# An antibody Fv against NinB, side chain by side chain

The starting design is an antibody Fv, with a heavy chain (HC) and a light chain (LC), set against the NinB protein. All structures and binding outcomes here come from computation, and none is measured.

Target sequence: MSKKEKPNIVVRKTPRGLQPVSGFDAEMLLAAPIGTEFNLVSLTRRSRPQLRTYWKALNEVVKATGKWPTSEKLHDALKRACGYVEIRYNLDGSSYIATDSISFEAMNHEEFCTYMDQAMAKLAEAVGYDPLAFLEAA

Starting design: VH: QVQLVQSGAEVKKPGASVKVSCKASGYTITSYATNWMRQAPGQGLEWMGWILKKYGVTKYADKFQGRVTFTLDTSISTAYMELSRLRSDDTAVYYCARRDKFPLYFRYWGQGTLVTVSS VL: DVVMTQSPLSLPVTLGQPASISCRSSQSLLLFSGSTNLHWYLQKPGQSPQLLIYKVSNRFSGVPDRFSGSGSGTDFTLKISRVEAEDVGVYYCMQVLESSITFGQGTKLEIK

Predicted complex (target, then binder):
Amino acid sequence: MSKKEKPNIVVRKTPRGLQPVSGFDAEMLLAAPIGTEFNLVSLTRRSRPQLRTYWKALNEVVKATGKWPTSEKLHDALKRACGYVEIRYNLDGSSYIATDSISFEAMNHEEFCTYMDQAMAKLAEAVGYDPLAFLEAA
Amino acid sequence: QVQLVQSGAEVKKPGASVKVSCKASGYTITSYATNWMRQAPGQGLEWMGWILKKYGVTKYADKFQGRVTFTLDTSISTAYMELSRLRSDDTAVYYCARRDKFPLYFRYWGQGTLVTVSS
Amino acid sequence: DVVMTQSPLSLPVTLGQPASISCRSSQSLLLFSGSTNLHWYLQKPGQSPQLLIYKVSNRFSGVPDRFSGSGSGTDFTLKISRVEAEDVGVYYCMQVLESSITFGQGTKLEIK
Repeated sequence: MSKKEKPNIVVRKTPRGLQPVSGFDAEMLLAAPIGTEFNLVSLTRRSRPQLRTYWKALNEVVKATGKWPTSEKLHDALKRACGYVEIRYNLDGSSYIATDSISFEAMNHEEFCTYMDQAMAKLAEAVGYDPLAFLEAA
Repeated sequence: QVQLVQSGAEVKKPGASVKVSCKASGYTITSYATNWMRQAPGQGLEWMGWILKKYGVTKYADKFQGRVTFTLDTSISTAYMELSRLRSDDTAVYYCARRDKFPLYFRYWGQGTLVTVSS
Repeated sequence: DVVMTQSPLSLPVTLGQPASISCRSSQSLLLFSGSTNLHWYLQKPGQSPQLLIYKVSNRFSGVPDRFSGSGSGTDFTLKISRVEAEDVGVYYCMQVLESSITFGQGTKLEIK
């Protein structure tokens, strides 16, 4: 079972059916192939705006610089650069680095903000501009 | 409006250091990468690196690594470039420039600072 | 590092005639997004550089439509359809592939 590192798509039940609650949610639904099936769960708490901002920043950087094939590849590179990795061992005693064991859903707000601060600094160093510059829309 | 105003011309001897200032107005200097370029007489533009204070990061072009230092004084909205162990081939006009938000280009440039290194 | 090579380095042009400046990179500037961060600047005599063209072919605000840019991959061209006296200066291409930046050597445009 893969760990969830991207924000949930949030929909609201309306008289017209299930509708995305934001432009981000609408974009994610539109990007899904026709026929894609989703599990629905009732929300018991608010979503994490900071996680949405993080993925938006990665998407914008990938579009602007083209240094990574996808935002998922950039995300993996950032986890490695920030030390958010696990050392695992083969039967012969050799080791390797894994990032797929990191659960962003399990992080509390302070833990995620710590990661995001480090990640944005590493990304800024790699690309030479503020990855959060899109937040300064006039 | 965005404006970058640099310090005046300087004459230095080989082995000395120079510190060029770049006063920013019309924006928050810590939130944008301040880039430094130079231009030797009759030569082209050469990128020296940048500083982005928001994240506490700097990048120096390999040619200048170990001789150049970028700093900011946020209280007066001023960036500095210090180049040490000066040589005659460091004679150039030095420019500061701010990277625009998007795309990745330099819209705003300082007026340039002539640094002359002569024995 | 990415090397940017401009030609010609000196370009005397008769007033009112077209001009063409070439810029070649040592490696492809094509990004995974399909775009290219290749920009053109003009430095008029005694002035700081000013932006003309960004991302290969987009004219910056206030730049006359006699300026156009084209190219892809490693080969890029700036064209001036009819040179005017105010176009005198040194033209630079600039690439931003990573956090580091490289300029071409410059092309000095003069009226002959």

Numbering runs sequentially along each chain, and residues without HC or LC belong to the target.

The heavy chain covers the end of a target helix and the loop that follows. HC Tyr55 lies across Met120, Ala121, Ala124 and Pro131 and hydrogen-bonds to Asp130, while HC Leu52, HC Arg99 and HC Leu104 gather around target Tyr129. The light chain's CDR-L1 rests on a second stretch, Thr65 to Pro69.

## Around the target's Ala126 and Tyr129

Round 1 puts glycine in place of LC Ser35 and lysine in place of LC Ser99. The variant is predicted to behave as a poorer binder than the starting design. LC Ser35 has no lasting contact, whereas LC Ser99 rests against target Ala126. Lysine may be too long there, but the variant cannot be placed reliably, and both substitutions are dropped.

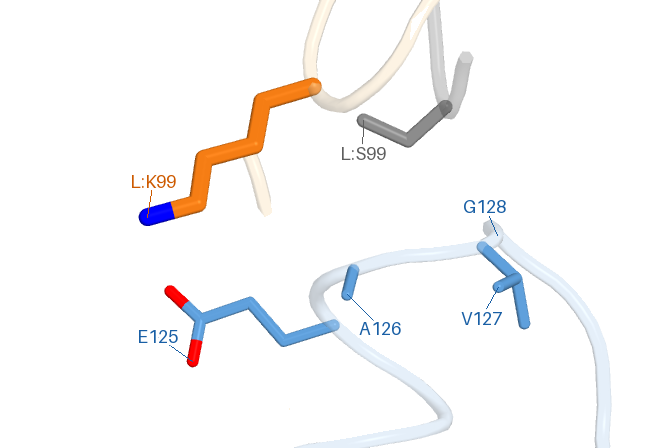
Lysine in place of LC Ser99 near target Glu125 to Gly128, with the old side chain gray, the new one orange and target residues blue. Each close-up shows one of several predicted models, with close polar atoms joined by dashes; the text counts only contacts that most of the models share.

Round 2 tries threonine in place of HC Ser31 and isoleucine in place of HC Leu104. Judged against the starting design, the pair confers diminished predicted binding. The serine grazes target Asp130 and Glu136, and the leucine leans on Tyr129. Both replacements branch close to the backbone, which could hinder their fit, though no dependable model of the complex emerges to show this.

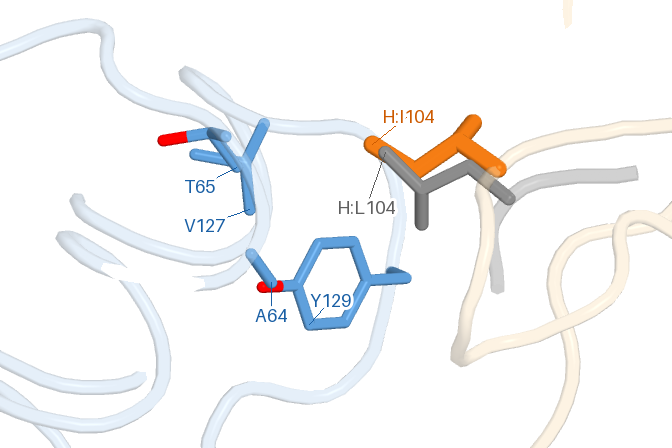
Isoleucine in place of HC Leu104, with target Ala64, Thr65, Val127 and Tyr129.

Round 3 brings glutamine in place of LC Glu98 and methionine in place of LC Ser99. Compared with the starting design, this produces looser modelled binding. The glutamate lightly brushes target Lys67 and Ala126, and the serine meets Ala126. Losing a negative charge near lysine or adding bulk could each matter, but the variant's position is uncertain.

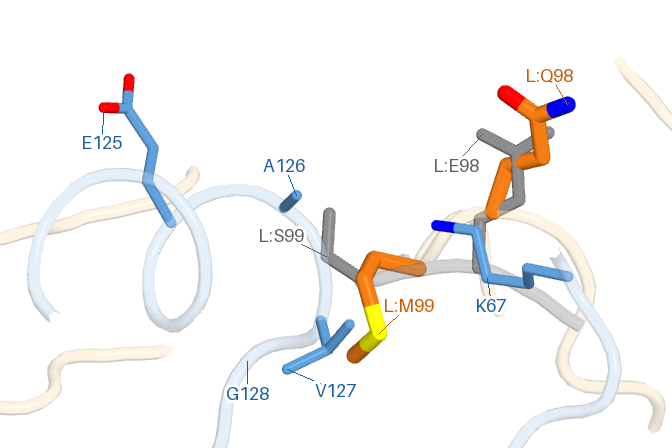
Glutamine in place of LC Glu98 and methionine in place of LC Ser99, near target Lys67 and Glu125 to Gly128.

## The target's Gly66 loop and acidic residues

Round 4 has isoleucine in place of HC Lys54 and tyrosine in place of LC Phe32. Relative to the starting design, these make the computed interaction weaker. The lysine forms a salt bridge with target Asp130, and the phenylalanine lies against Lys67, Trp68 and Pro69. The new contacts are unresolved, but isoleucine cannot form that bridge, which is a plausible cost.

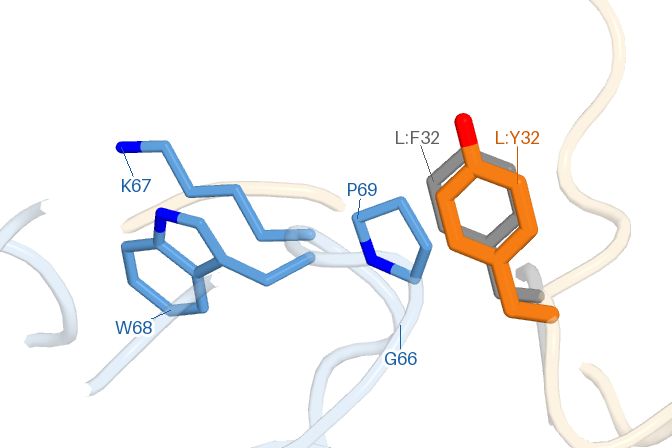
Tyrosine in place of LC Phe32, beside target Gly66 to Pro69.

Round 5 tests phenylalanine in place of HC Tyr32 alone. The variant behaves as a compromised binder in the prediction, so the starting design stands. The tyrosine only skims target Glu136, and removing its hydroxyl leaves no trustworthy placement. So faint a contact does not readily explain the loss.

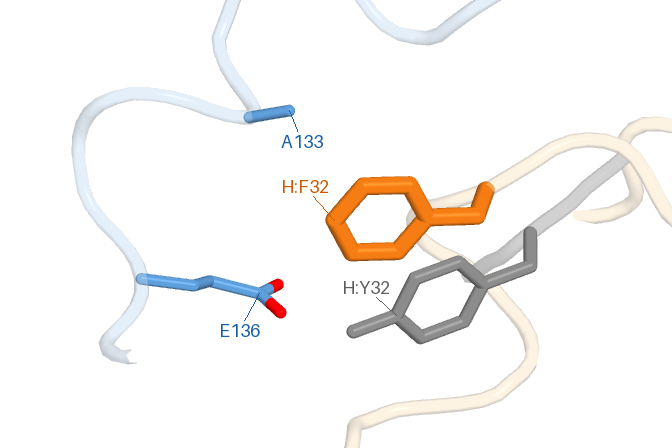
Phenylalanine in place of HC Tyr32, near target Ala133 and Glu136.

Round 6 tests asparagine in place of LC Ser33. Judged against the starting design, it confers greatly improved predicted binding. Serine hardly reaches target Gly66, whereas asparagine settles against it and hydrogen-bonds to the backbone of Lys63. The longer amide side chain probably reaches a carbonyl exposed near the end of the helix. This becomes the best design so far.

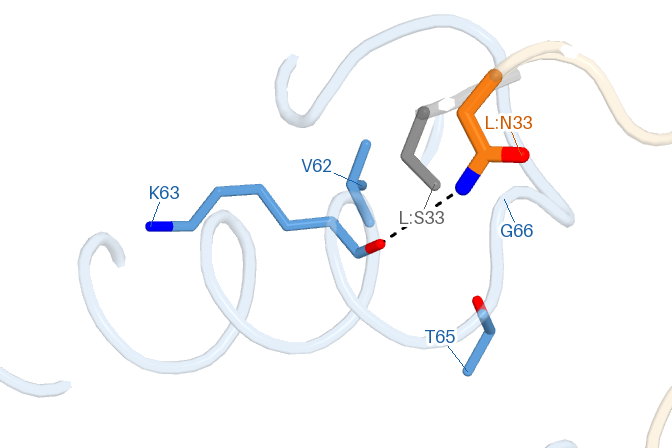
Asparagine in place of LC Ser33, with target Val62, Lys63, Thr65 and Gly66.

Round 7 combines arginine in place of HC Tyr55, aspartate in place of HC Val57 and phenylalanine in place of HC Leu104. Compared with the best design so far, they produce far looser predicted binding and no reliable placement. The tyrosine's broad contact around target Ala124, the valine's with Glu125 and the leucine's with Tyr129 are all at stake. Charge on a largely nonpolar patch, or an acid facing Glu125, may be responsible.

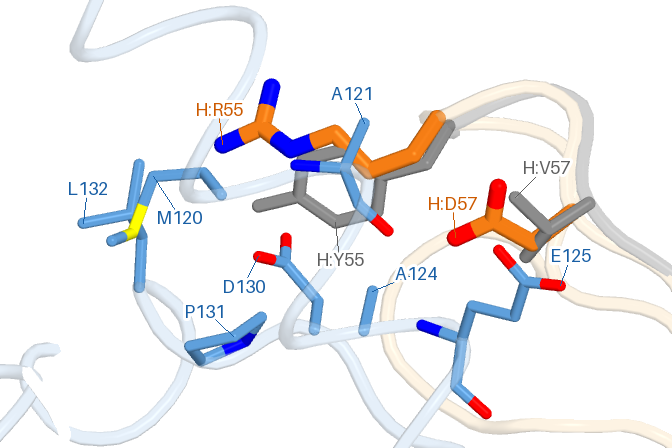
Arginine in place of HC Tyr55 and aspartate in place of HC Val57, near target Met120, Ala124, Glu125 and Asp130.

Round 8 puts threonine in place of HC Ser31, phenylalanine in place of HC Lys54 and aspartate in place of LC Asn33. Relative to the best design so far, they make the modelled interaction much weaker. The outgoing residues bond to target Glu136, Asp130 and the Lys63 backbone, respectively. With the new arrangement uncertain, chemistry suggests possible causes: phenylalanine cannot form a salt bridge, and aspartate's charged side chain cannot donate a hydrogen bond.

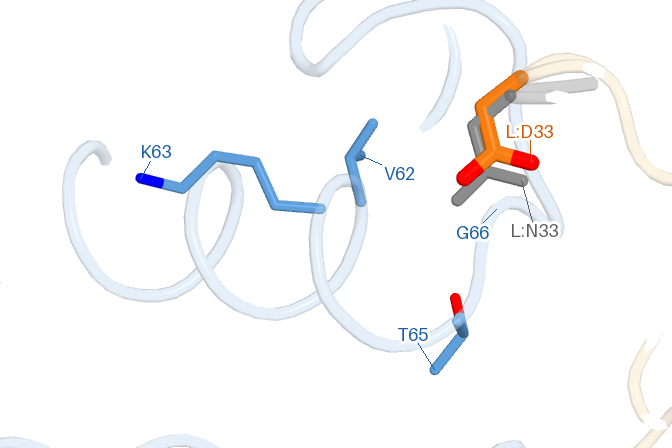
Aspartate in place of LC Asn33, with target Val62, Lys63, Thr65 and Gly66.

## The light chain's side of the interface

Round 9 tries leucine in place of LC Phe32, alanine in place of LC Asn33 and tyrosine in place of LC Val96. The variant is expected to be a much poorer binder, and its seating is unclear. Alanine cannot keep the side-chain bond to target Lys63, and leucine offers Lys67, Trp68 and Pro69 less surface than the ring does. The valine has no persistent target contact, although bulk there might disturb nearby loops.

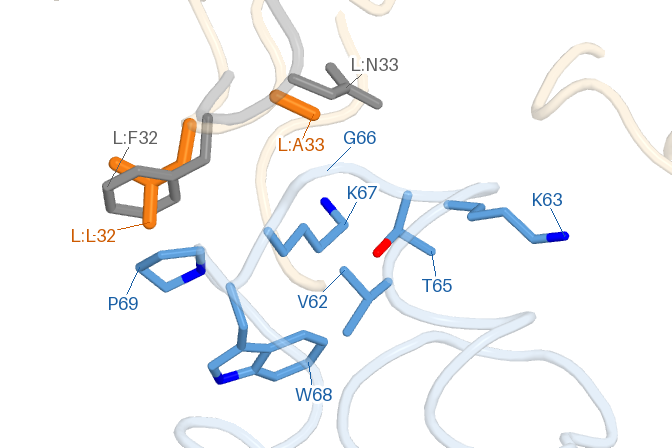
Leucine in place of LC Phe32 and alanine in place of LC Asn33, overlaid on the earlier design's pose near target Lys63 and Gly66 to Pro69.

Round 10 again has leucine in place of LC Phe32, now with leucine in place of LC Val96 and aspartate in place of LC Ser99. Judged against the best design so far, the set confers diminished computed binding. LC Leu32 keeps the backbone bond to target Gly66 and touches Trp68 and Pro69, but loses Lys67. LC Asp99 gives up the serine's hydrogen bond to the Glu125 backbone and only brushes Lys67 and Ala126. Either loss could contribute, while LC position 96 still makes no regular contact.

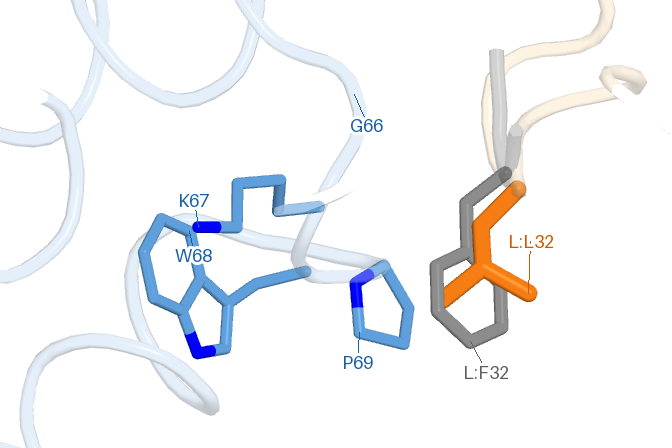
Leucine in place of LC Phe32, beside target Gly66 to Pro69.

Round 11 pairs glycine in place of HC Ala33 with tyrosine in place of LC Ser99. Compared with the best design so far, this produces looser predicted binding, so the round 6 design stays. The alanine's faint touch on target Gly128 disappears, and the tyrosine lies against Glu125 and Ala126 without the serine's hydrogen bond. HC Leu52 gains contact with Asp130, but the added packing apparently does not compensate.

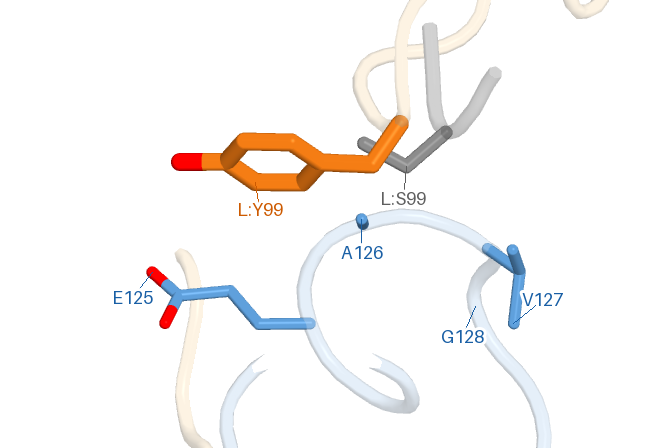
Tyrosine in place of LC Ser99, near target Glu125 to Gly128.

## The CDR3 loops and the target's tail

Round 12 brings methionine in place of HC Phe102, lysine in place of HC Pro103 and alanine in place of LC Leu31. Relative to the best design so far, they make the predicted interaction stronger, and all are carried forward. Where phenylalanine meets target Ala64, methionine reaches Glu60 and Phe134. Neither residue at HC position 103 holds a contact, and LC Ala31 still touches Gly66.

Elsewhere, hydrogen bonds appear from HC Tyr32 to Glu136, HC Lys101 to the Glu136 backbone and LC Asn33 to the Val62 backbone. Removing a proline and a rigid ring may let CDR-H3 resettle, but no single substitution can take the credit.

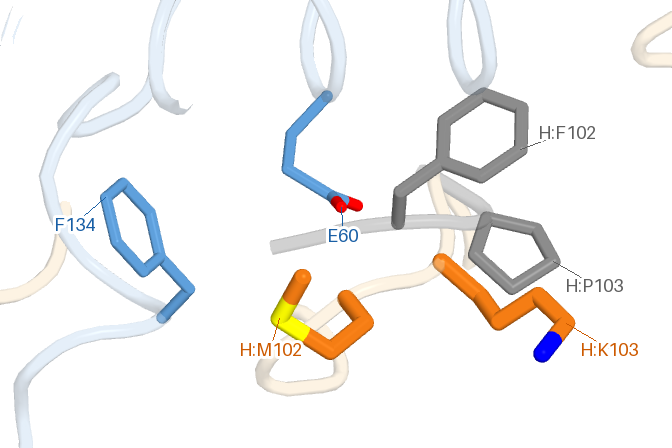
Methionine in place of HC Phe102 and lysine in place of HC Pro103, near target Glu60 and Phe134, with the old binder overlaid on the new pose.

Round 13 has glutamine in place of HC Ser31 and leucine in place of HC Arg99. The variant is modelled as a severely compromised binder and is set aside. Glutamine turns a glancing contact with target Glu136 into a hydrogen bond, while leucine exchanges the arginine's light touch on Tyr129 for one on Gly128. LC Ser99 regains its bond to the Glu125 backbone, but HC Tyr32 and HC Lys101 lose theirs to Glu136. Those indirect losses may outweigh the gains.

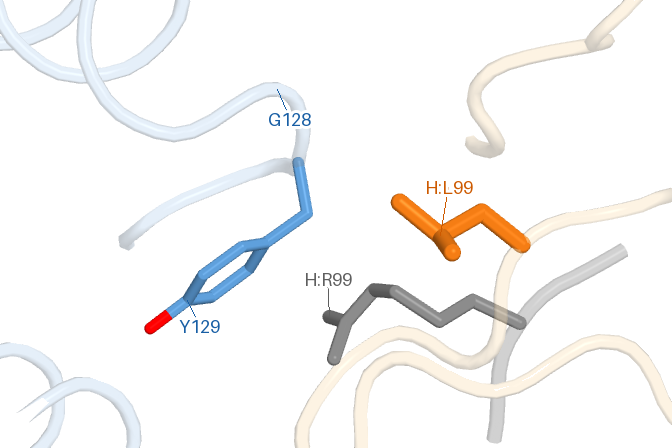
Leucine in place of HC Arg99, beside target Gly128 and Tyr129.

Round 14 puts phenylalanine in place of HC Tyr32 and leucine in place of LC Glu98. Judged against the best design so far, the pair confers improved predicted binding and is kept. The glutamate scarcely meets target Lys67, whereas leucine nestles against Lys67 and Trp68, whose carbon chain and ring offer nonpolar surface. Phenylalanine stays against Glu136 without the tyrosine's hydrogen bond, but HC Ser31 now bonds to Glu136 and HC Arg98 to the Ala138 backbone. Since the phenylalanine alone fares worse in round 5, the leucine or the changed background may make the difference.

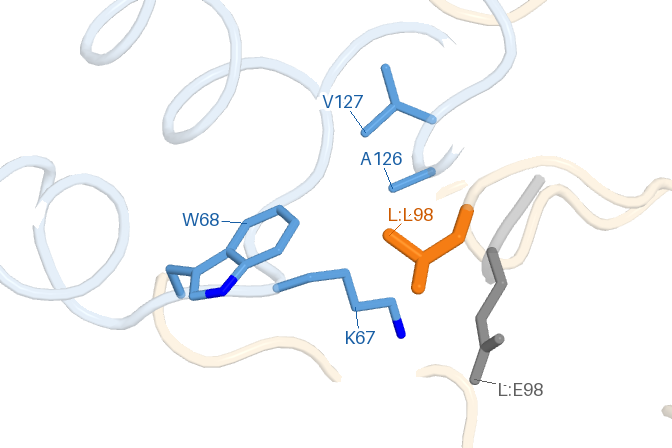
Leucine in place of LC Glu98, with target Lys67, Trp68, Ala126 and Val127.

Round 15 tests tyrosine in place of LC Ser99 alone. Compared with the best design so far, it produces looser computed binding. The serine touches target Val127 and shares a backbone hydrogen bond with Ala126, whereas tyrosine merely rests on Ala126. HC Arg99 gains a bond to the Val127 backbone but leaves Tyr129. The ring probably prevents the close approach that serine allows.

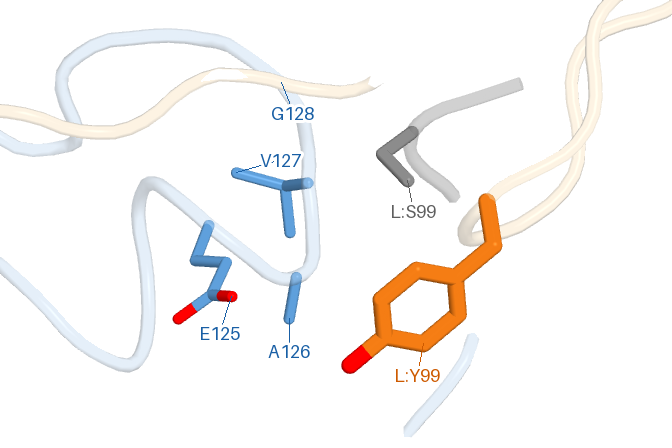
Tyrosine in place of LC Ser99, with target Glu125, Ala126, Val127 and Gly128.

## The interface as a whole

The best design overall comes from round 14. It carries HC Phe32, HC Met102, HC Lys103, LC Ala31, LC Asn33 and LC Leu98. It is predicted to bind far better than the starting design, with moderate confidence in the modelled interface.

Final design: VH: QVQLVQSGAEVKKPGASVKVSCKASGYTITSFATNWMRQAPGQGLEWMGWILKKYGVTKYADKFQGRVTFTLDTSISTAYMELSRLRSDDTAVYYCARRDKMKLYFRYWGQGTLVTVSS VL: DVVMTQSPLSLPVTLGQPASISCRSSQSLLAFNGSTNLHWYLQKPGQSPQLLIYKVSNRFSGVPDRFSGSGSGTDFTLKISRVEAEDVGVYYCMQVLLSSITFGQGTKLEIK

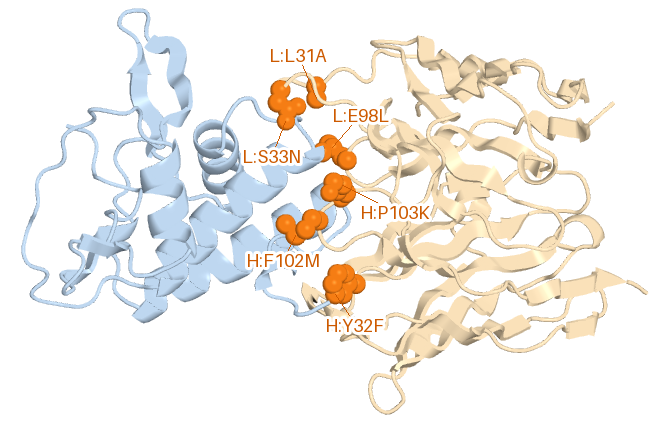
The final complex, with the target pale blue, the binder pale orange and side chains that differ from the start as orange spheres.

On the heavy chain, the predictions favor an aromatic HC Tyr55 across the patch around target Ala124, a positive HC Lys54 beside Asp130, and nonpolar HC Leu52 and HC Leu104 against Tyr129, though none is tested alone. Toward the target's tail, the favored arrangement has flexible HC Met102 on Phe134, with HC Ser31 and HC Lys101 hydrogen-bonding to Glu136.

On the light chain, the clearest preference is for LC Asn33, a neutral hydrogen-bond donor facing the backbone of Val62 and Lys63. The predictions also favor designs with hydrophobic LC Phe32 and LC Leu98 against Lys67 and Trp68, and a small LC Ser99 beside Ala126. They argue against larger or charged residues at LC position 99, and against combinations that remove the Asp130 salt bridge, give up LC Asn33 or put charges at HC positions 55 and 57.